A minibinder against Nematocida cofilin

A site built from helices, strands and loops asks a binder to solve several chemical problems at once. Hydrocarbon has to be sheltered from water, while any polar or charged group buried along with it needs a new partner. The target here, cofilin from Nematocida, presented such a mixed surface to a series of variants of a 66-residue minibinder.

Target sequence: MIGLGENFDIILDQVEKVRTKELLYMVFRFQENNPKIYEIRESHENPNKNNKFIIKDEEELKRGFDIFQSNIKTHGCCYALFDFETNLEDGSSRSLLFLITLIPDEFNVKEKFLYSAHIQRVVENLKTSVKILQINKYEDLSYSRLKQVCLSLKKA

Starting binder: MRFMFLVFSRDTDIVIHRQPFTYRDNDDVRDYLFDMYGDNYDARYDGGIFYIISKDGRRYEFRLLQ

The two are predicted to dock like this:
Amino acid sequence: MIGLGENFDIILDQVEKVRTKELLYMVFRFQENNPKIYEIRESHENPNKNNKFIIKDEEELKRGFDIFQSNIKTHGCCYALFDFETNLEDGSSRSLLFLITLIPDEFNVKEKFLYSAHIQRVVENLKTSVKILQINKYEDLSYSRLKQVCLSLKKA
Amino acid sequence: MRFMFLVFSRDTDIVIHRQPFTYRDNDDVRDYLFDMYGDNYDARYDGGIFYIISKDGRRYEFRLLQ
């Protein structure tokens, strides 16, 4: 196979749903550590999918992130697309589509290498622009860290 | 032996991922590459760096950490 995997189209379908704010996030893995087969582990509806207003309560945005942070812990090594949204000091909001590459330190070396070695293929196959964030410890996945990354990109 | 595994964006020198790994020797690196990719890579070792190119042009490096 030319690197797409058996069910790659359902990954692309989920990616589009995250991009269009139907989903807040989706999580996927290699099925049984086979890099030719993807599996969707989770898809989470975006609570704001019908709300296009310019001011969003940041505590509500943080609660959405907290759900993601809590749930991603159940999947082991994985990739996740998360539609991050935050408020700026000038009253506007900013969205950034993150690809979270979660490779927890406690996992075995072969599994960690599998996810490390395929990140380029995953990024290319998504066919959309993402900000890659590598996470090796669950506590490093935080709203403030994603906000810091999100805000830093527009100032360069 | 500790190595930093680097993954590059296609056709650039931009690193998009880095992960440290501990290997016993260069044969361990080749074993991991073969287990993961079979014969679909060319690899060259020079000056403490494994330079790896997949058949479809993806670039990787293992750089020895001192």

Every structure was predicted and every binding outcome inferred from those predictions, with nothing measured. Each design was made from the baseline, the best design up to that point, and compared with it. The first baseline was the starting binder, which could not be placed on the target with confidence.

The first design changed phenylalanine 5 to valine, and the predicted outcome for engagement of the target was a loss. A small branched side chain replaced an aromatic ring in the binder's first strand. The loss of nonpolar surface may have mattered, but neither version had a reliable placement from which to read contacts.

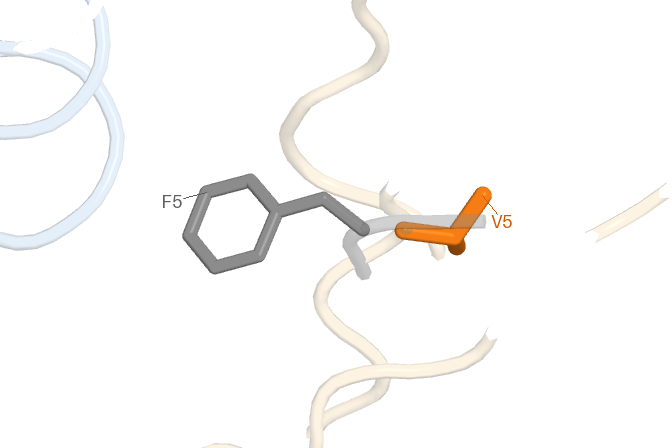
Phenylalanine 5 to valine, with the old binder laid onto the new pose; close-ups show the old side chain in gray, the new in orange and target residues in blue, though none is near enough here. Here and below, any dashes link polar atoms that lie close in one sampled model; the description keeps to bonds found in a majority of the models.

With arginine 10 changed to glycine and isoleucine 16 to tyrosine, the binder was expected to grip more loosely than the baseline. Glycine removed a charge from a loop and probably made it more flexible, while tyrosine added bulk to the second strand. The binding geometry remained uncertain, and neither mutation could be blamed alone.

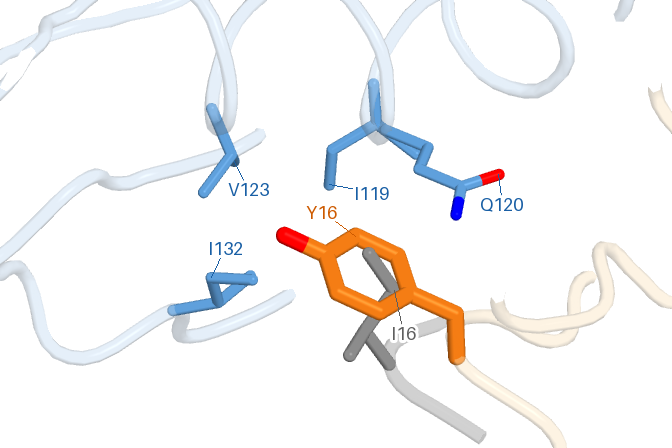
Isoleucine 16 to tyrosine, with target residues Ile119, Gln120, Val123 and Ile132.

The phenylalanine 5 to tyrosine variant was predicted to bind less strongly. Again there were no trustworthy contacts to explain it. Since valine had removed the ring and tyrosine had kept it but added a hydroxyl, the position appeared to prefer a side chain both large and wholly nonpolar.

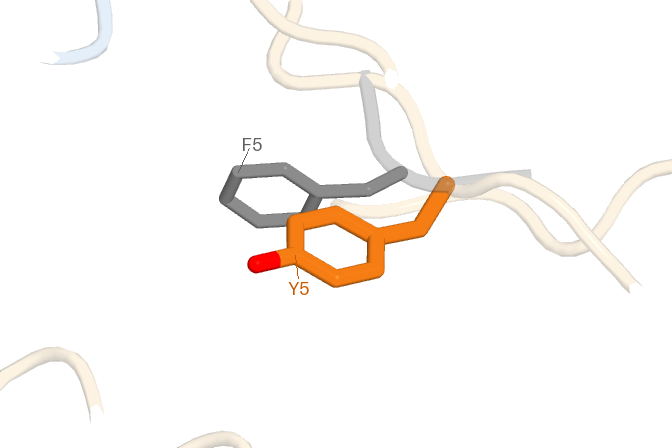
Phenylalanine 5 to tyrosine, with the old binder laid onto the new pose and no target residue near enough to draw.

Against the baseline, the arginine 58 to glutamate variant was computed to be the weaker binder. The mutation reversed a charge in the fifth strand, but the complex stayed poorly defined and offered no structural reason.

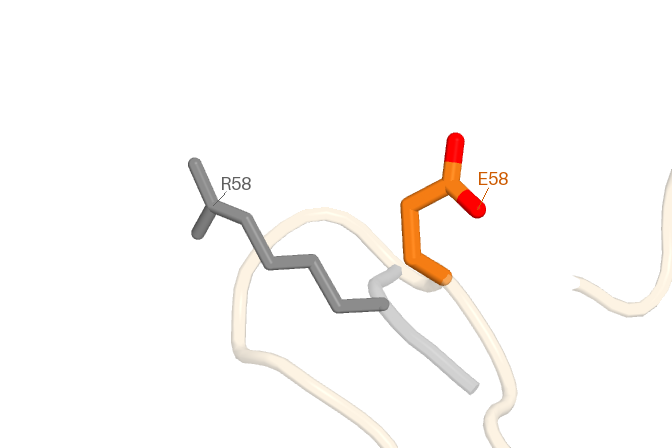
Arginine 58 to glutamate, with the old binder superposed on the new pose and no target residue in range.

Changing phenylalanine 8 to alanine together with leucine 33 to alanine lowered predicted engagement. Large hydrophobic side chains were cut to methyl groups in the first strand and the helix, which could have cost packing within the binder or against the target. No dependable pose distinguished these possibilities, and the starting binder remained the baseline.

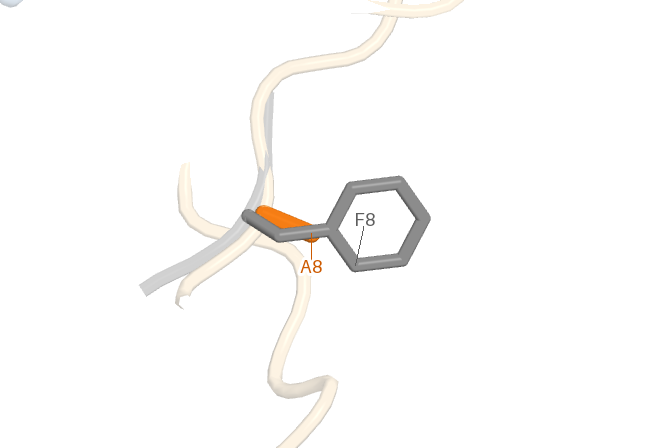
Phenylalanine 8 to alanine, with the old binder laid onto the new pose and no target residue close enough to show.

Once tyrosine 37 was changed to leucine, the binder was expected to grip more tightly than the baseline. The complex now had a well-defined arrangement, in which Leu37, on the binder's helix, just grazed the target's Ala117. So light a contact suggested that the benefit lay in removing a bulky, polar-tipped ring that had hindered the approach of the two surfaces. This design became the baseline.

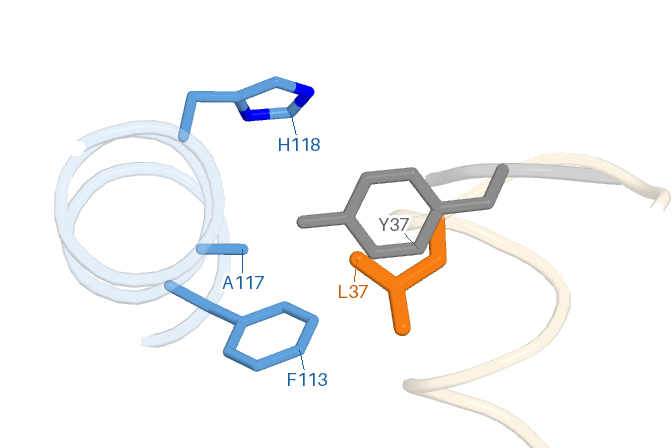
Tyrosine 37 to leucine, with target residues Phe113, Ala117 and His118.

The tyrosine 32 to leucine variant was predicted to bind far less strongly. In the baseline, Tyr32 of the binder's helix lay against the target's Val109, Lys110 and Phe113; with leucine, the binder no longer had a reliable placement. In this sequence the broad ring may have been needed to settle the helix against the target, and tyrosine was retained.

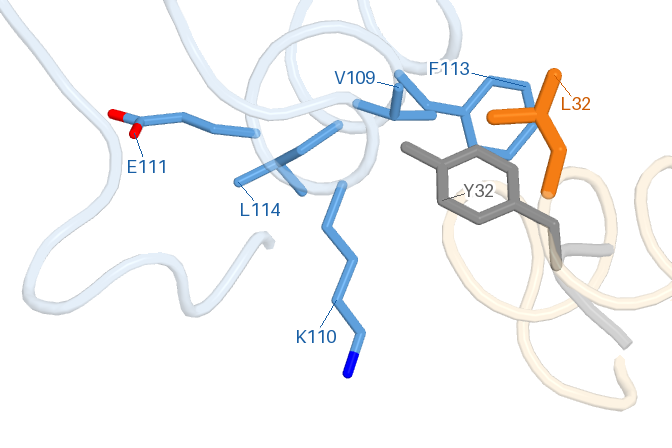
Tyrosine 32 to leucine, with the variant laid onto the earlier pose beside target residues Val109, Lys110, Phe113 and Leu114.

Compared with the baseline, the histidine 17 to tyrosine variant was modelled as much the weaker binder. His17, in the binder's second strand, had hydrogen bonded to the target's Ser116 and Gln134 while resting against both and against Ile119. With tyrosine the defined pose disappeared. A compact imidazole can both donate and accept hydrogen bonds, and the longer phenol probably could not reproduce that geometry.

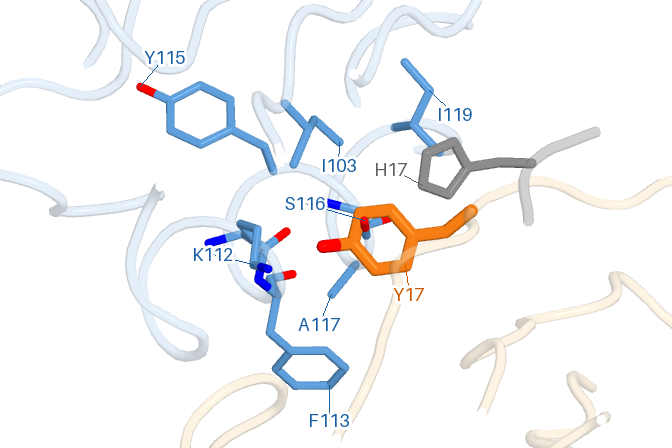
Histidine 17 to tyrosine, with the variant laid onto the earlier pose among target residues including Ile103, Lys112, Ser116 and Ile119.

The predicted outcome of glutamine 19 to phenylalanine was a large loss. Further along the same binder strand, Gln19 had touched the target's Ser116 and hydrogen bonded to its Gln134 and Asn136. The variant could not be placed with confidence. A phenyl ring has no donor or acceptor and takes more room than an amide, so it likely suited this polar patch poorly.

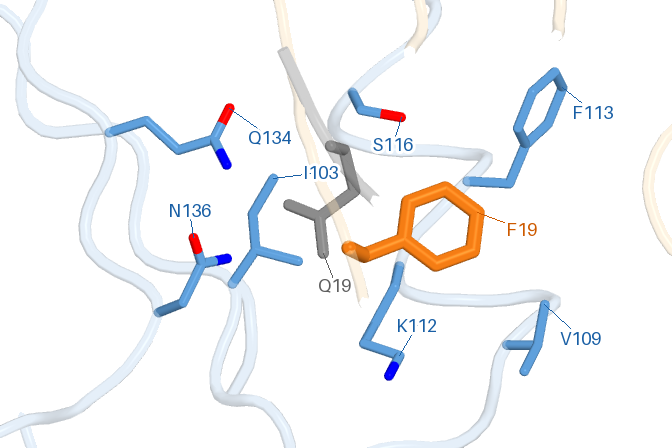
Glutamine 19 to phenylalanine, with target residues including Ile103, Ser116, Gln134 and Asn136.

With serine 9 changed to glutamine and tyrosine 23 to phenylalanine, the binder was expected to hold the target more tightly. The binder's loop residue Ser9 had brushed the target's Gln120, whereas Gln9 made no lasting contact. In the second strand, Tyr23 had rested on the target's Val109, which Phe23 only skimmed. These lighter contacts did not explain the gain, and neither mutation was tested alone. Both passed into the new baseline.

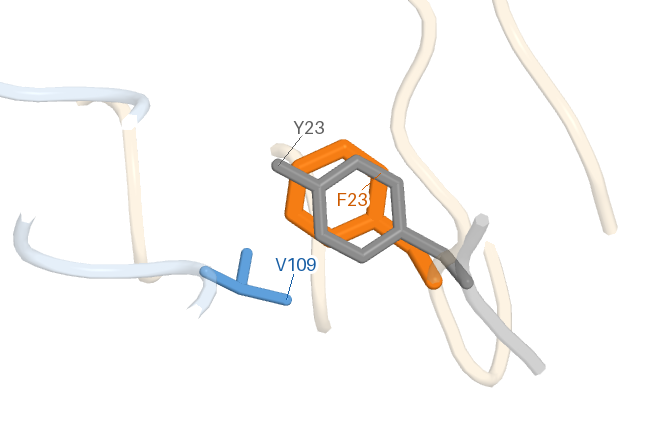
Tyrosine 23 to phenylalanine, with target residue Val109.

The arginine 58 to glutamine variant was predicted to bind less strongly. Both side chains lay against the target's Gln120 and Arg121, and glutamine removed a close approach of like charges at Arg121. Elsewhere, the binder's Tyr32 gained a hydrogen bond to the backbone of target Lys110, and its Leu33 and Leu37 met target Phe113, while its Val7 left target Ile119. The contacts gave no clear reason for the loss, but relieving the repulsion was evidently not sufficient.

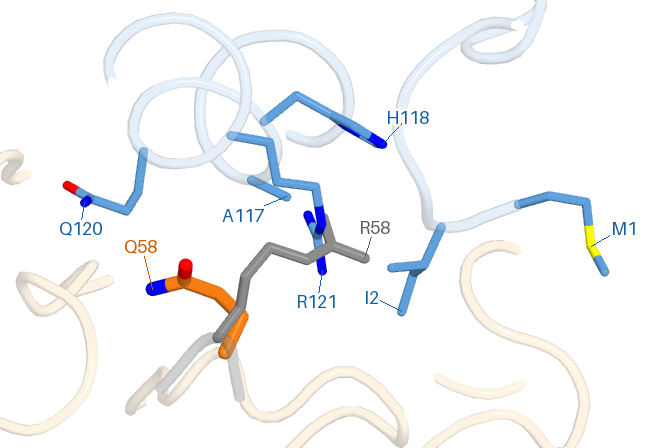
Arginine 58 to glutamine, with target residues including Ile2, Ala117, Gln120 and Arg121.

Tyrosine 32 to leucine was then made in the baseline containing Gln9 and Phe23, and the variant was computed to be the stronger binder. Leu32 covered the same target residues as the ring had, Val109, Lys110 and Phe113. The binder's Gln19, Phe23 and Leu33 gained packing against the target's Ile103, Val109 and Phe113, respectively, while its Val7, Arg10 and Ile16 lost packing against the target's Ile119, Glu124 and Ile132. Leu32 was carried forward.

The same mutation had thus gone in opposite directions in backgrounds that differed only at positions 9 and 23. Because binder positions 23 and 32 both bordered target Val109, they may have adjusted to each other, although no design isolated that link.

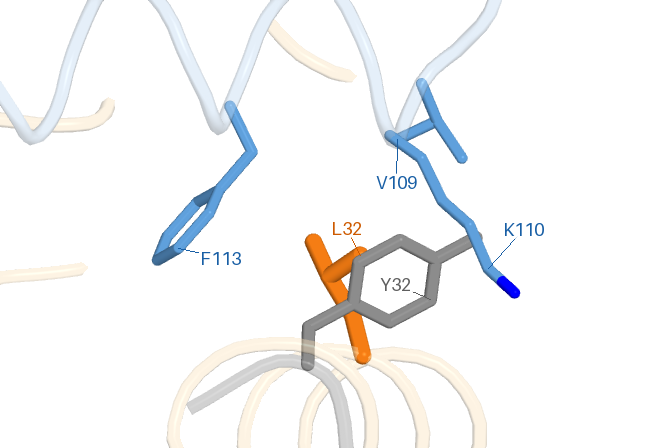
Tyrosine 32 to leucine, with target residues Val109, Lys110 and Phe113.

Changing leucine 32 to arginine brought a large loss in predicted engagement. Arg32 kept contact with the target's Phe113 but gave up Val109 and Lys110. The binder's Gln19, Leu33 and Asp35 also lost packing, and new contacts made by its Val7, Arg10 and Met36 did not compensate. A positive charge was probably unwelcome on a nonpolar patch beside the target's Lys110.

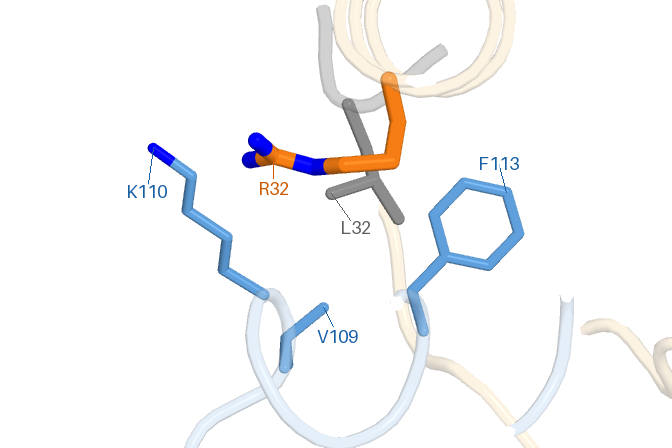
Leucine 32 to arginine, with target residues Val109, Lys110 and Phe113.

Once arginine 58 was changed to leucine, the binder was expected to grip more tightly than the baseline. In that baseline, Arg58 had hydrogen bonded to the target's Gln120 and formed a salt bridge with its Glu124, but had also sat near the like charge of its Arg121. Leucine kept only the packing against Gln120 and Arg121. The binder's Val7 gained contact with target Ser116, and its Arg10 with target Gln120 and Glu124. Meanwhile its Gln19 lost the hydrogen bonds to target Gln134 and Asn136, and its Asp35 the packing against target Lys110.

Glutamate and glutamine had both fared worse than arginine, albeit in earlier backgrounds, so the likely advantage was a nonpolar fit against the methylene groups of the target's side chains rather than removal of the positive charge alone. Leu58 joined the baseline.

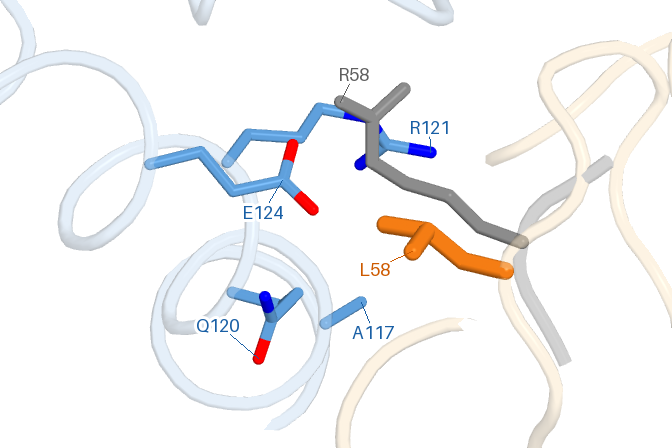
Arginine 58 to leucine, with target residues Ala117, Gln120, Arg121 and Glu124.

The phenylalanine 34 to arginine variant was predicted to bind about as strongly as the baseline and was not kept. Neither side chain made steady contact with the target. This helix position presumably pointed away from the interface, which would explain its tolerance of so drastic a change.

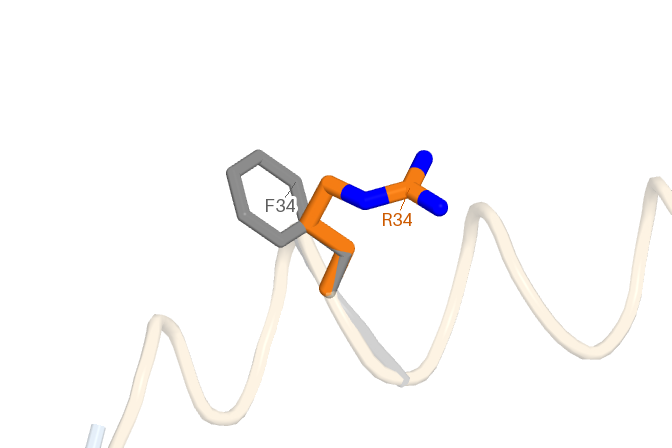
Phenylalanine 34 to arginine, with no target residue near enough to draw.

Against the baseline, the serine 54 to aspartate variant was modelled as a roughly equal binder. Ser54, in the fourth strand, had lightly touched the target's Ile2 and Arg121, and Asp54 formed a salt bridge with that arginine. However, the binder's Phe5 lost packing against target Ala117, as did its Asn40 and Asp56 against target Ile2. These losses, or the cost of stripping water from the charges, may have cancelled the benefit. The baseline stood.

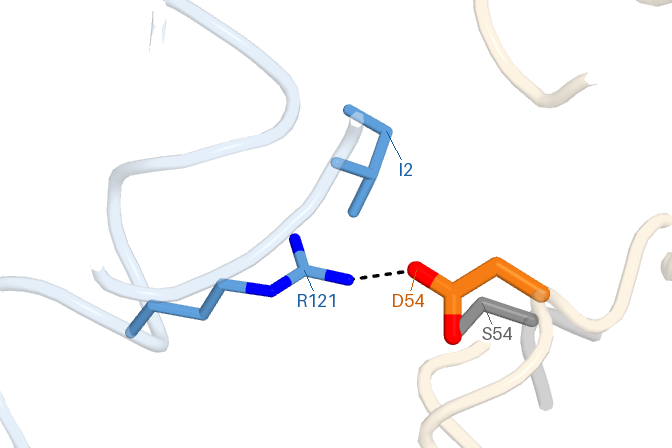
Serine 54 to aspartate, with target residues Ile2 and Arg121.

The best design overall combined serine 9 to glutamine, tyrosine 23 to phenylalanine, tyrosine 32 to leucine, tyrosine 37 to leucine and arginine 58 to leucine. It was predicted to bind far better than the starting binder, through a confidently modelled interface.

Final binder: MRFMFLVFQRDTDIVIHRQPFTFRDNDDVRDLLFDMLGDNYDARYDGGIFYIISKDGLRYEFRLLQ

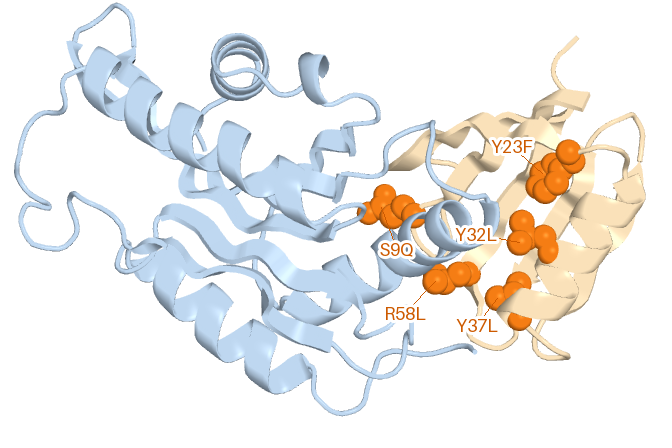
The whole final complex, with the target in pale blue, the binder in pale orange and the side chains that differ from the start as orange spheres.

The predictions favored a binder that surrounded the target's Phe113 and its helical neighbors with nonpolar side chains. The binder's strands supplied Phe5, Phe21 and Phe62, and its helix supplied Leu32, Leu33, Met36 and Leu37. Leucine was preferred to tyrosine at position 37, and at position 32 only once Gln9 and Phe23 were present. It was also the best residue tried at position 58, even though its target partners, Gln120 and Arg121, were polar.

Along the binder's second strand, the favored design relied on well-placed hydrogen bonds. His17 paired with the target's Ser116 and Gln134, the backbone of Arg18 with Gln134, and Gln19 with the target's Asp105 and the backbone of its Ile103. Around these regions, the binder's Arg10, Asp35 and Asp56 formed salt bridges with the target's Glu124, Lys110 and Arg121, respectively, although a further bridge from position 54 brought no net gain. The predictions argued against valine or tyrosine at binder position 5, against glutamate or glutamine at 58, and most strongly against tyrosine at 17, phenylalanine at 19 and arginine at 32.